Client: My target is a bleomycin resistance protein from the Bacteroidota/Chlorobiota group. The site spans several strands and nearby loops, and my binder is a nanobody.

Target: MSQIKFKGIPTFRIFNYNEAVEFYINFLGFTIDWEHRFAPSEPVYMQISRNELTLHLSENKRFQTGVIIFIDTKGIEEFHNELVERNTAKSIPEVSETDWQTLQMEIEDPFGNLLRFNETI

Starting nanobody: QVQLVETGGGSVQAGDSLTLSCAASERLSNILFIGWYRQVPGKEREPVAALLVAADITNYADSVEGRFTISRDNAKNTMYLRMSSLKPEDTAVYYCAAFVLDENLRGSDYWGQGTQVTVSS

This is the structural model for those sequences.
Amino acid sequence: MSQIKFKGIPTFRIFNYNEAVEFYINFLGFTIDWEHRFAPSEPVYMQISRNELTLHLSENKRFQTGVIIFIDTKGIEEFHNELVERNTAKSIPEVSETDWQTLQMEIEDPFGNLLRFNETI
Amino acid sequence: QVQLVETGGGSVQAGDSLTLSCAASERLSNILFIGWYRQVPGKEREPVAALLVAADITNYADSVEGRFTISRDNAKNTMYLRMSSLKPEDTAVYYCAAFVLDENLRGSDYWGQGTQVTVSS
Repeated sequence: MSQIKFKGIPTFRIFNYNEAVEFYINFLGFTIDWEHRFAPSEPVYMQISRNELTLHLSENKRFQTGVIIFIDTKGIEEFHNELVERNTAKSIPEVSETDWQTLQMEIEDPFGNLLRFNETI
Repeated sequence: QVQLVETGGGSVQAGDSLTLSCAASERLSNILFIGWYRQVPGKEREPVAALLVAADITNYADSVEGRFTISRDNAKNTMYLRMSSLKPEDTAVYYCAAFVLDENLRGSDYWGQGTQVTVSS
């Protein structure tokens, strides 16, 4: 009997490779898995990951910004502490308790995409 | 081991058309990018055409735009470069390439051996 499995990978529009690396790799602790360009000066398409979370980032203008992802999280307070220690930005979002008895931290990237980390209490 | 094999090269006159084919020795299931590159002796290999399969985005070098078309046939596990209005400066060894993701989303490049295209005045 076959079992259906899904693995979704969202694609975020980015406007600047160096800003994306600074935010996702240097701040959020993602790893670059691979990058691809048609030619050295052309738009990048890349995969980044951290643990179970995999994202694609694209400079291609056919992609739109404003993507929101909900990230089911374990260890959200530990993650927040890590970001505070690594702080390369002036303002780090707080972890707050929602009306649904979860802890939540929302982080907007430099390009208008939103990462909503959420942990059930 | 997967191998890409180019066919369809040859000698033609300026203004003629040729179609290059690239077949994989085994079916490649997670192809992210496919592309054609060319190299003139003594020069670096340059990109000609590429397809980001997941988003159906094509790129062409300025020198071939409007004259060359990249495509693929999933049923035959084959990709193509249709070259029309050929010019002497299109003379080169043409290589096909594929960037393929494994089940862990790690990427690998596969290259063909090259096929010669010669365009006479």

Consultant: Every effect on binding I describe comes from a computed assessment of a modelled structure, not from an experiment. Numbering is sequential along each chain, with no antibody scheme.

Client: What about D56I with L101T? In the binder, CDR2's D56 has no stable contact, and CDR3's L101 rests on target W34.

Consultant: The pair is predicted to be tolerated, without benefit, so the start remains the working design. T101 still meets W34, and I56 grazes target R62. A smaller side chain seems sufficient at 101.

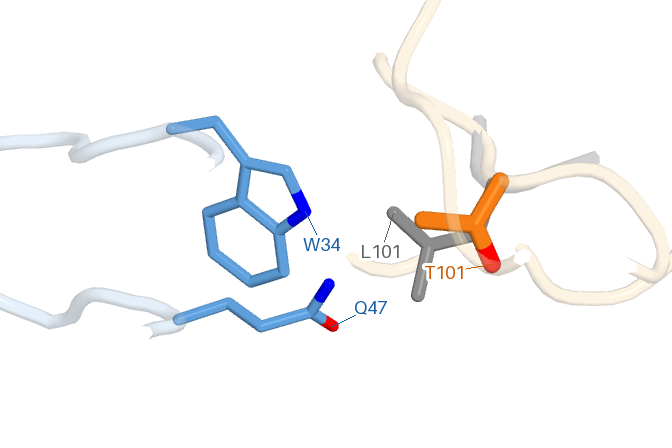
L101T near target W34 and Q47, with the old side chain gray, the new one orange and target residues blue. Only one of the repeated predictions is pictured each time, with dashes for its possible hydrogen bonds; the text follows the consensus of the predictions, so the two can differ.

Client: And N59T, L101S and L105P? N59 in CDR2 touches target F38, and L101 touches W34. L105 in CDR3 lies against target I9 and T54, its backbone hydrogen-bonding to W34 and Q47.

Consultant: That design is a far poorer predicted binder, with no reliable placement on the target. Proline restricts the backbone and lacks an amide hydrogen, so it may disrupt the loop, though the other changes could contribute.

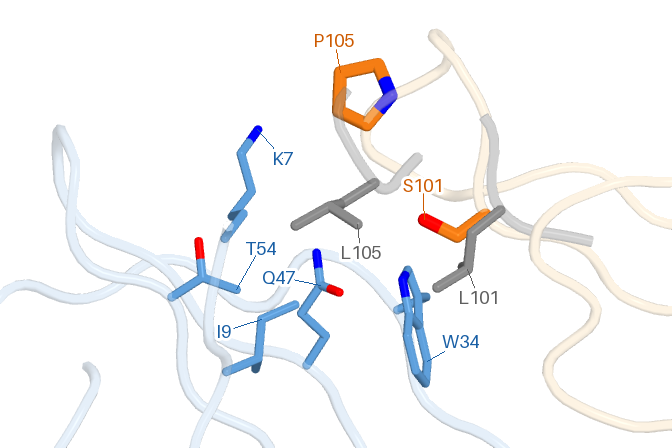
L105P and L101S, laid onto the earlier pose, with target K7, I9, W34, Q47 and T54.

Client: What of F33Y with L101V? F33 in CDR1 sits against target H36 and Y45, and L101 against W34.

Consultant: Together they are expected to hurt. V101 keeps W34, but Y33 loses Y45 and only brushes H36 and F38. Its added hydroxyl may fit poorly there.

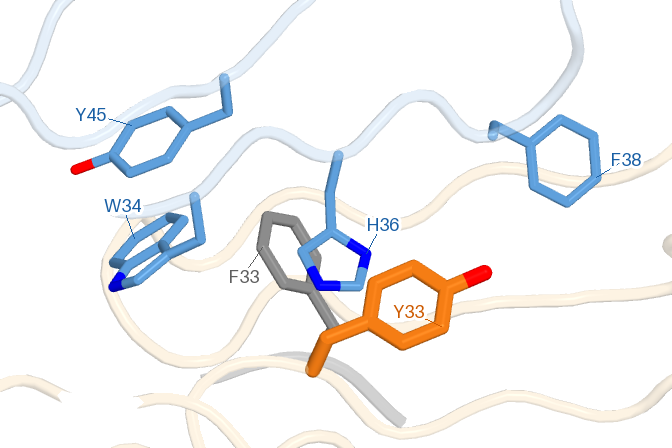
F33Y among target W34, H36, F38 and Y45.

Client: Suppose CDR3 takes G107R and S108K. G107 hardly reaches target W34, and S108 has no regular partner.

Consultant: This is a better predicted binder and becomes the working design. R107 lies against W34 and hydrogen-bonds to the backbone of target E35, although some contacts with W34 and Y45 disappear elsewhere. K108 finds no partner, so arginine's reach is the likelier explanation, but neither change is isolated.

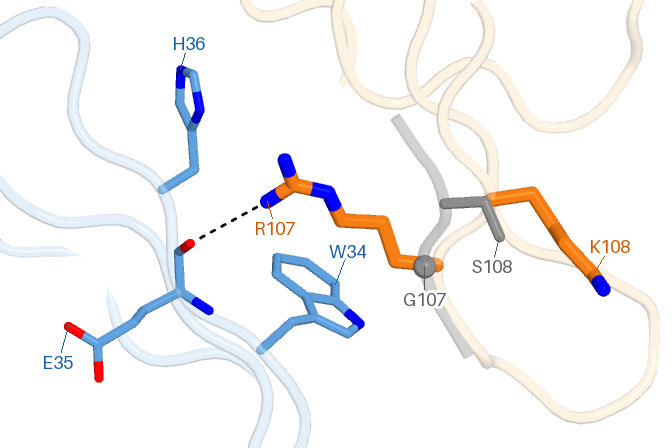
G107R and S108K with target W34, E35 and H36.

Client: How about E103N and L105G? E103 in CDR3 grazes target K7, while L105 now touches K7, I9 and T54.

Consultant: They are predicted to destabilize the complex. N103 has no lasting contact. G105 keeps the backbone bond to target Q47 but loses all the packing, suggesting that leucine's nonpolar bulk matters.

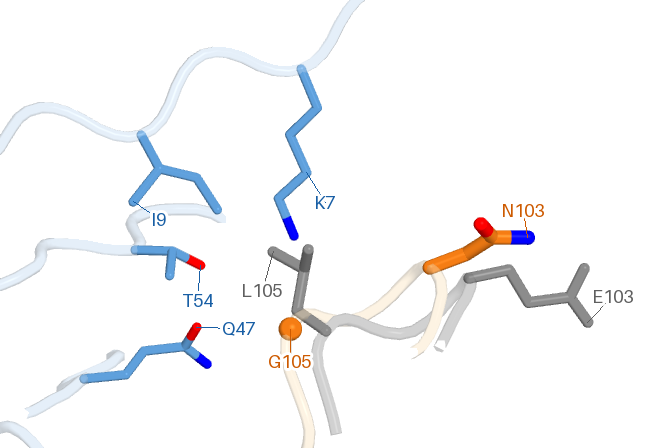
L105G and E103N with target K7, I9, Q47 and T54.

Client: And L32E, F33Y and D56S? Binder L32 leans on target W34, F33 on H36, and D56 just reaches R62.

Consultant: The combination is predicted to be severely damaging, and no dependable pose emerges. A charge in place of leucine beside tryptophan could be costly, but there are no contacts to settle the cause.

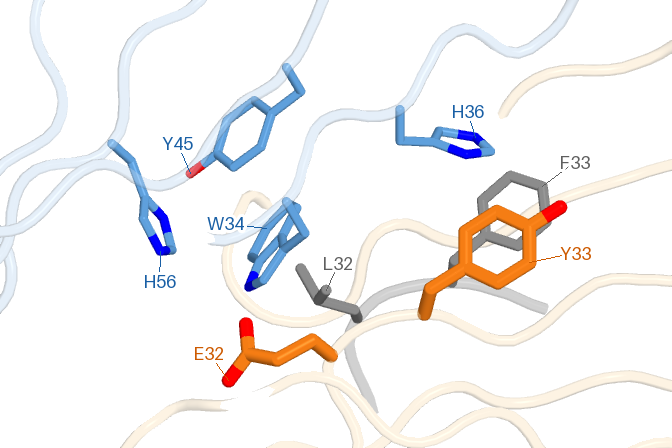
F33Y and L32E with target W34, H36, Y45 and H56.

Client: What does A54I do alone? That CDR2 alanine touches target Y45.

Consultant: It is about level by the score, so A54 stays. Isoleucine meets the same ring, and its extra bulk apparently adds little.

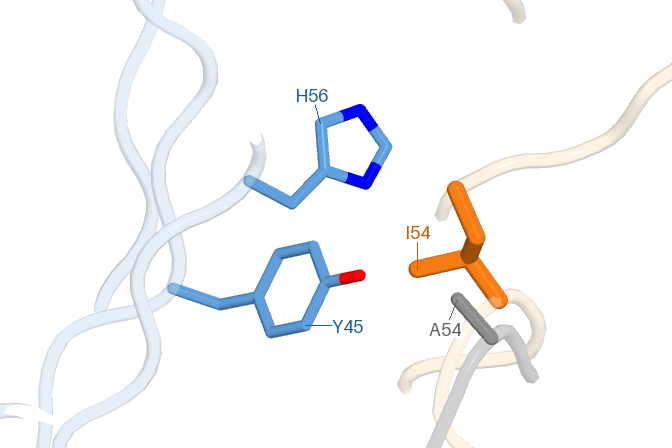
A54I beside target Y45 and H56.

Client: And I57L, where CDR2 lies against target N60 and R62?

Consultant: The change is predicted to be neutral and is not kept. Leucine holds both contacts, so the exact branching seems unimportant against this polar loop.

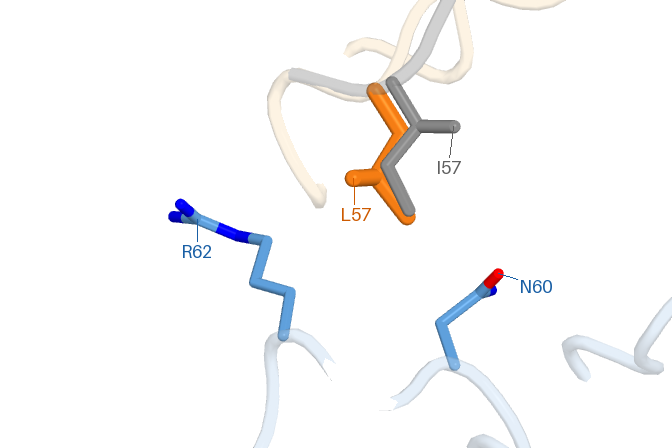
I57L beside target N60 and R62.

Client: Consider F33Y, I57M and N59W. F33 touches target H36, I57 touches N60 and R62, and N59 touches F38.

Consultant: That design is far inferior by the score. Yet Y33 meets H36 and F38, M57 keeps its partners, and W59 covers target F38, A39 and E42, hydrogen-bonding to E42. These contacts do not explain the loss, and a longer contact list is no guarantee of improvement.

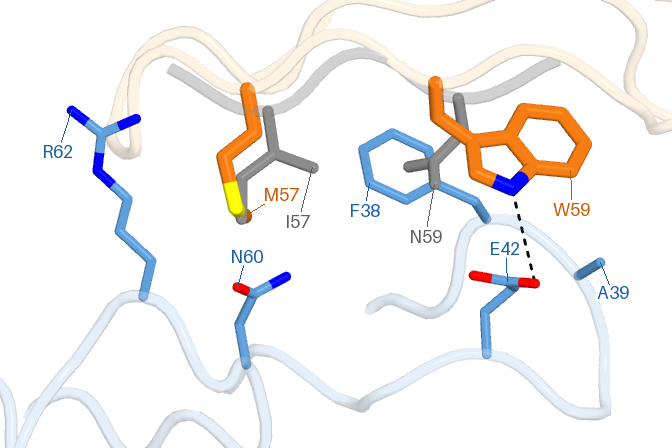
I57M and N59W with target F38, A39, E42, N60 and R62.

Client: What about D56G, N104G and R107A? D56 skims target R62, N104 has no steady partner, and R107 engages W34 and E35.

Consultant: They are expected to hurt badly. A107 still touches W34 but loses the E35 bond, and binder L105 loses target I9, Q47 and T54. Neither glycine gains a contact. The missing arginine and a more flexible CDR3 may both contribute.

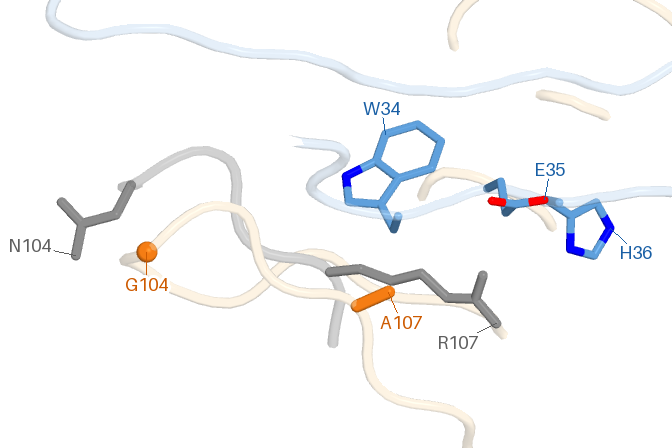
R107A and N104G with target W34, E35 and H36.

Client: And N59G by itself, at the position resting on target F38?

Consultant: It gives a much poorer predicted binder. Glycine scarcely reaches F38, which suggests that this ring needs a side chain against it, though added backbone flexibility could also matter.

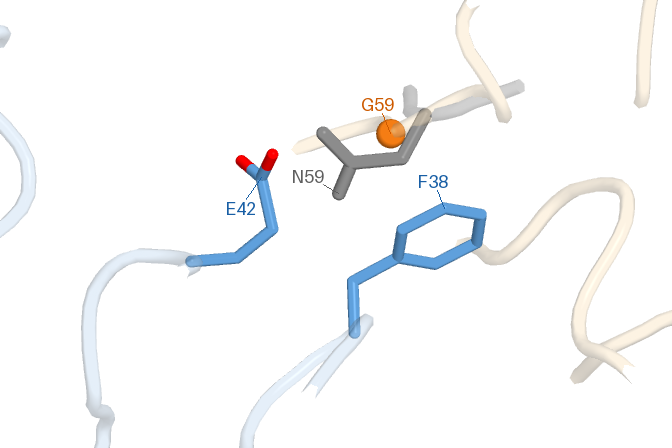
N59G near target F38 and E42.

Client: What if the same asparagine against F38 changes by N59R?

Consultant: That is predicted to stabilize the complex, and it joins the working design. R59 keeps F38 and forms a salt bridge with target E42. Its long stem probably covers the ring while its positive tip reaches the acid.

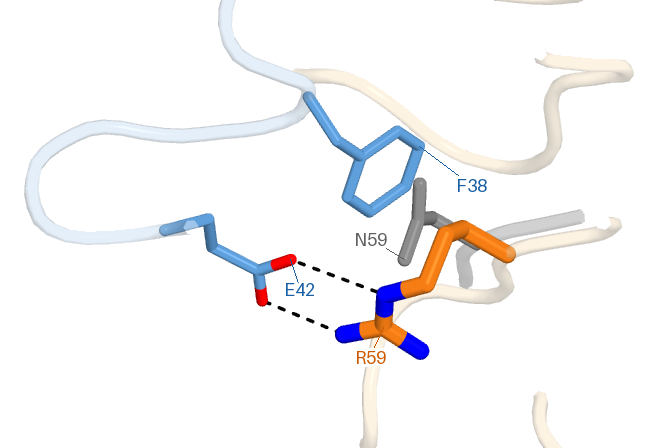
N59R near target F38 and E42.

Client: How do D56G, I57V and E103D fare? D56 now forms a salt bridge with target R62, I57 touches N60 and R62, and E103 has a backbone hydrogen bond to K7.

Consultant: The result is superior by the score and becomes the working design. D103 keeps the K7 bond, but the salt bridge goes, and G56 and V57 only skim that target loop. The contacts leave this gain unexplained, and no single change can claim it.

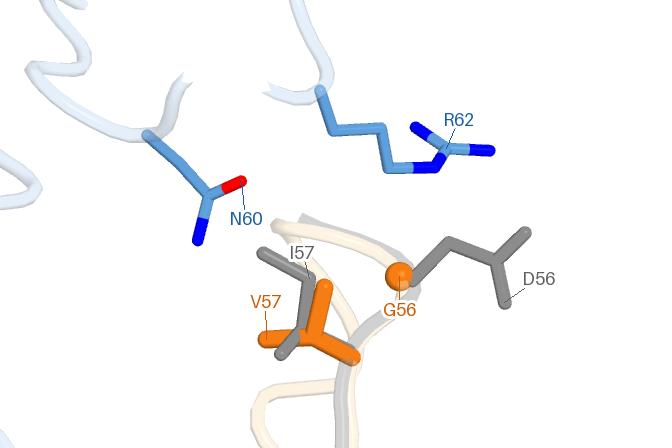
D56G and I57V beside target N60 and R62.

Client: And F33Y with D103Q? F33 now nestles against target W34, H36 and Y45, and D103 has that backbone bond to K7.

Consultant: This pair is predicted to be damaging. Q103 preserves the bond, whereas Y33 retains only H36. Tyrosine is the likelier cause, since every design carrying it falls behind, although it never appears alone.

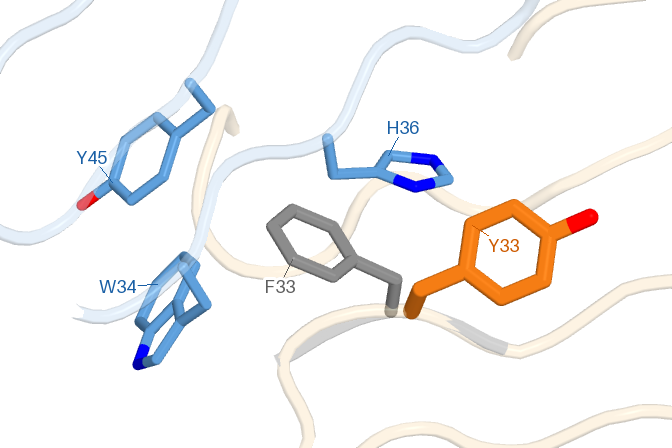
F33Y among target W34, H36 and Y45.

Client: What of A54P, L105I and R107E? A54 touches target Y45, L105 engages K7, I9, T54 and Q47, and R107 holds W34 and E35.

Consultant: They are predicted to destabilize the complex greatly, leaving no trustworthy pose. Glutamate cannot donate arginine's hydrogen bond and may be repelled by E35, but the proline or the reshaped side chain at 105 could also be responsible.

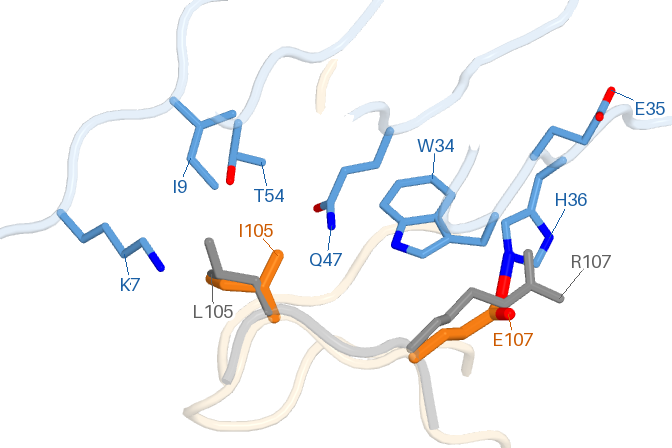
L105I and R107E with target K7, I9, W34, E35, H36, Q47 and T54.

Client: Which design is best overall?

Consultant: The one carrying D56G, I57V, N59R, E103D, G107R and S108K. It is a far better predicted binder than the start, with a confidently modelled interface.

Its sequence: QVQLVETGGGSVQAGDSLTLSCAASERLSNILFIGWYRQVPGKEREPVAALLVAAGVTRYADSVEGRFTISRDNAKNTMYLRMSSLKPEDTAVYYCAAFVLDDNLRRKDYWGQGTQVTVSS

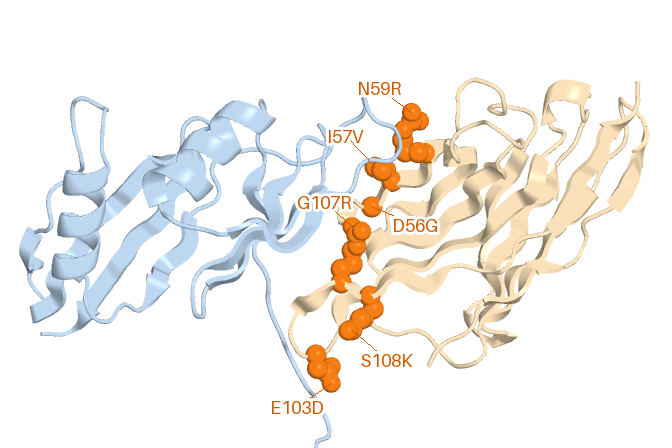
The final complex, with the target pale blue, the binder pale orange and side chains that differ from the start as orange spheres.

Client: So what does this target want from a binder?

Consultant: The predictions favor nonpolar cover for its rings. Binder L32, F33, F99 and L101 cover target W34 and H36, while F33, A54 and A55 meet Y45, and P47 and A50 meet F38. They also favor leucine at 105 against target K7, I9 and T54, with its backbone bonded to Q47.

Arginine seems to suit places where a ring adjoins a polar partner: binder 59 at target F38 and E42, and 107 at W34 and the E35 backbone. Of these, only R59 is supported by a single change. Extra bulk at 54 brings no predicted gain, and close contact from 56 and 57 appears unnecessary.

The predictions argue against glycine at 59. Less certainly, because those changes come in groups, they also disfavor tyrosine at 33, an acid at 32, and replacing L105 or R107.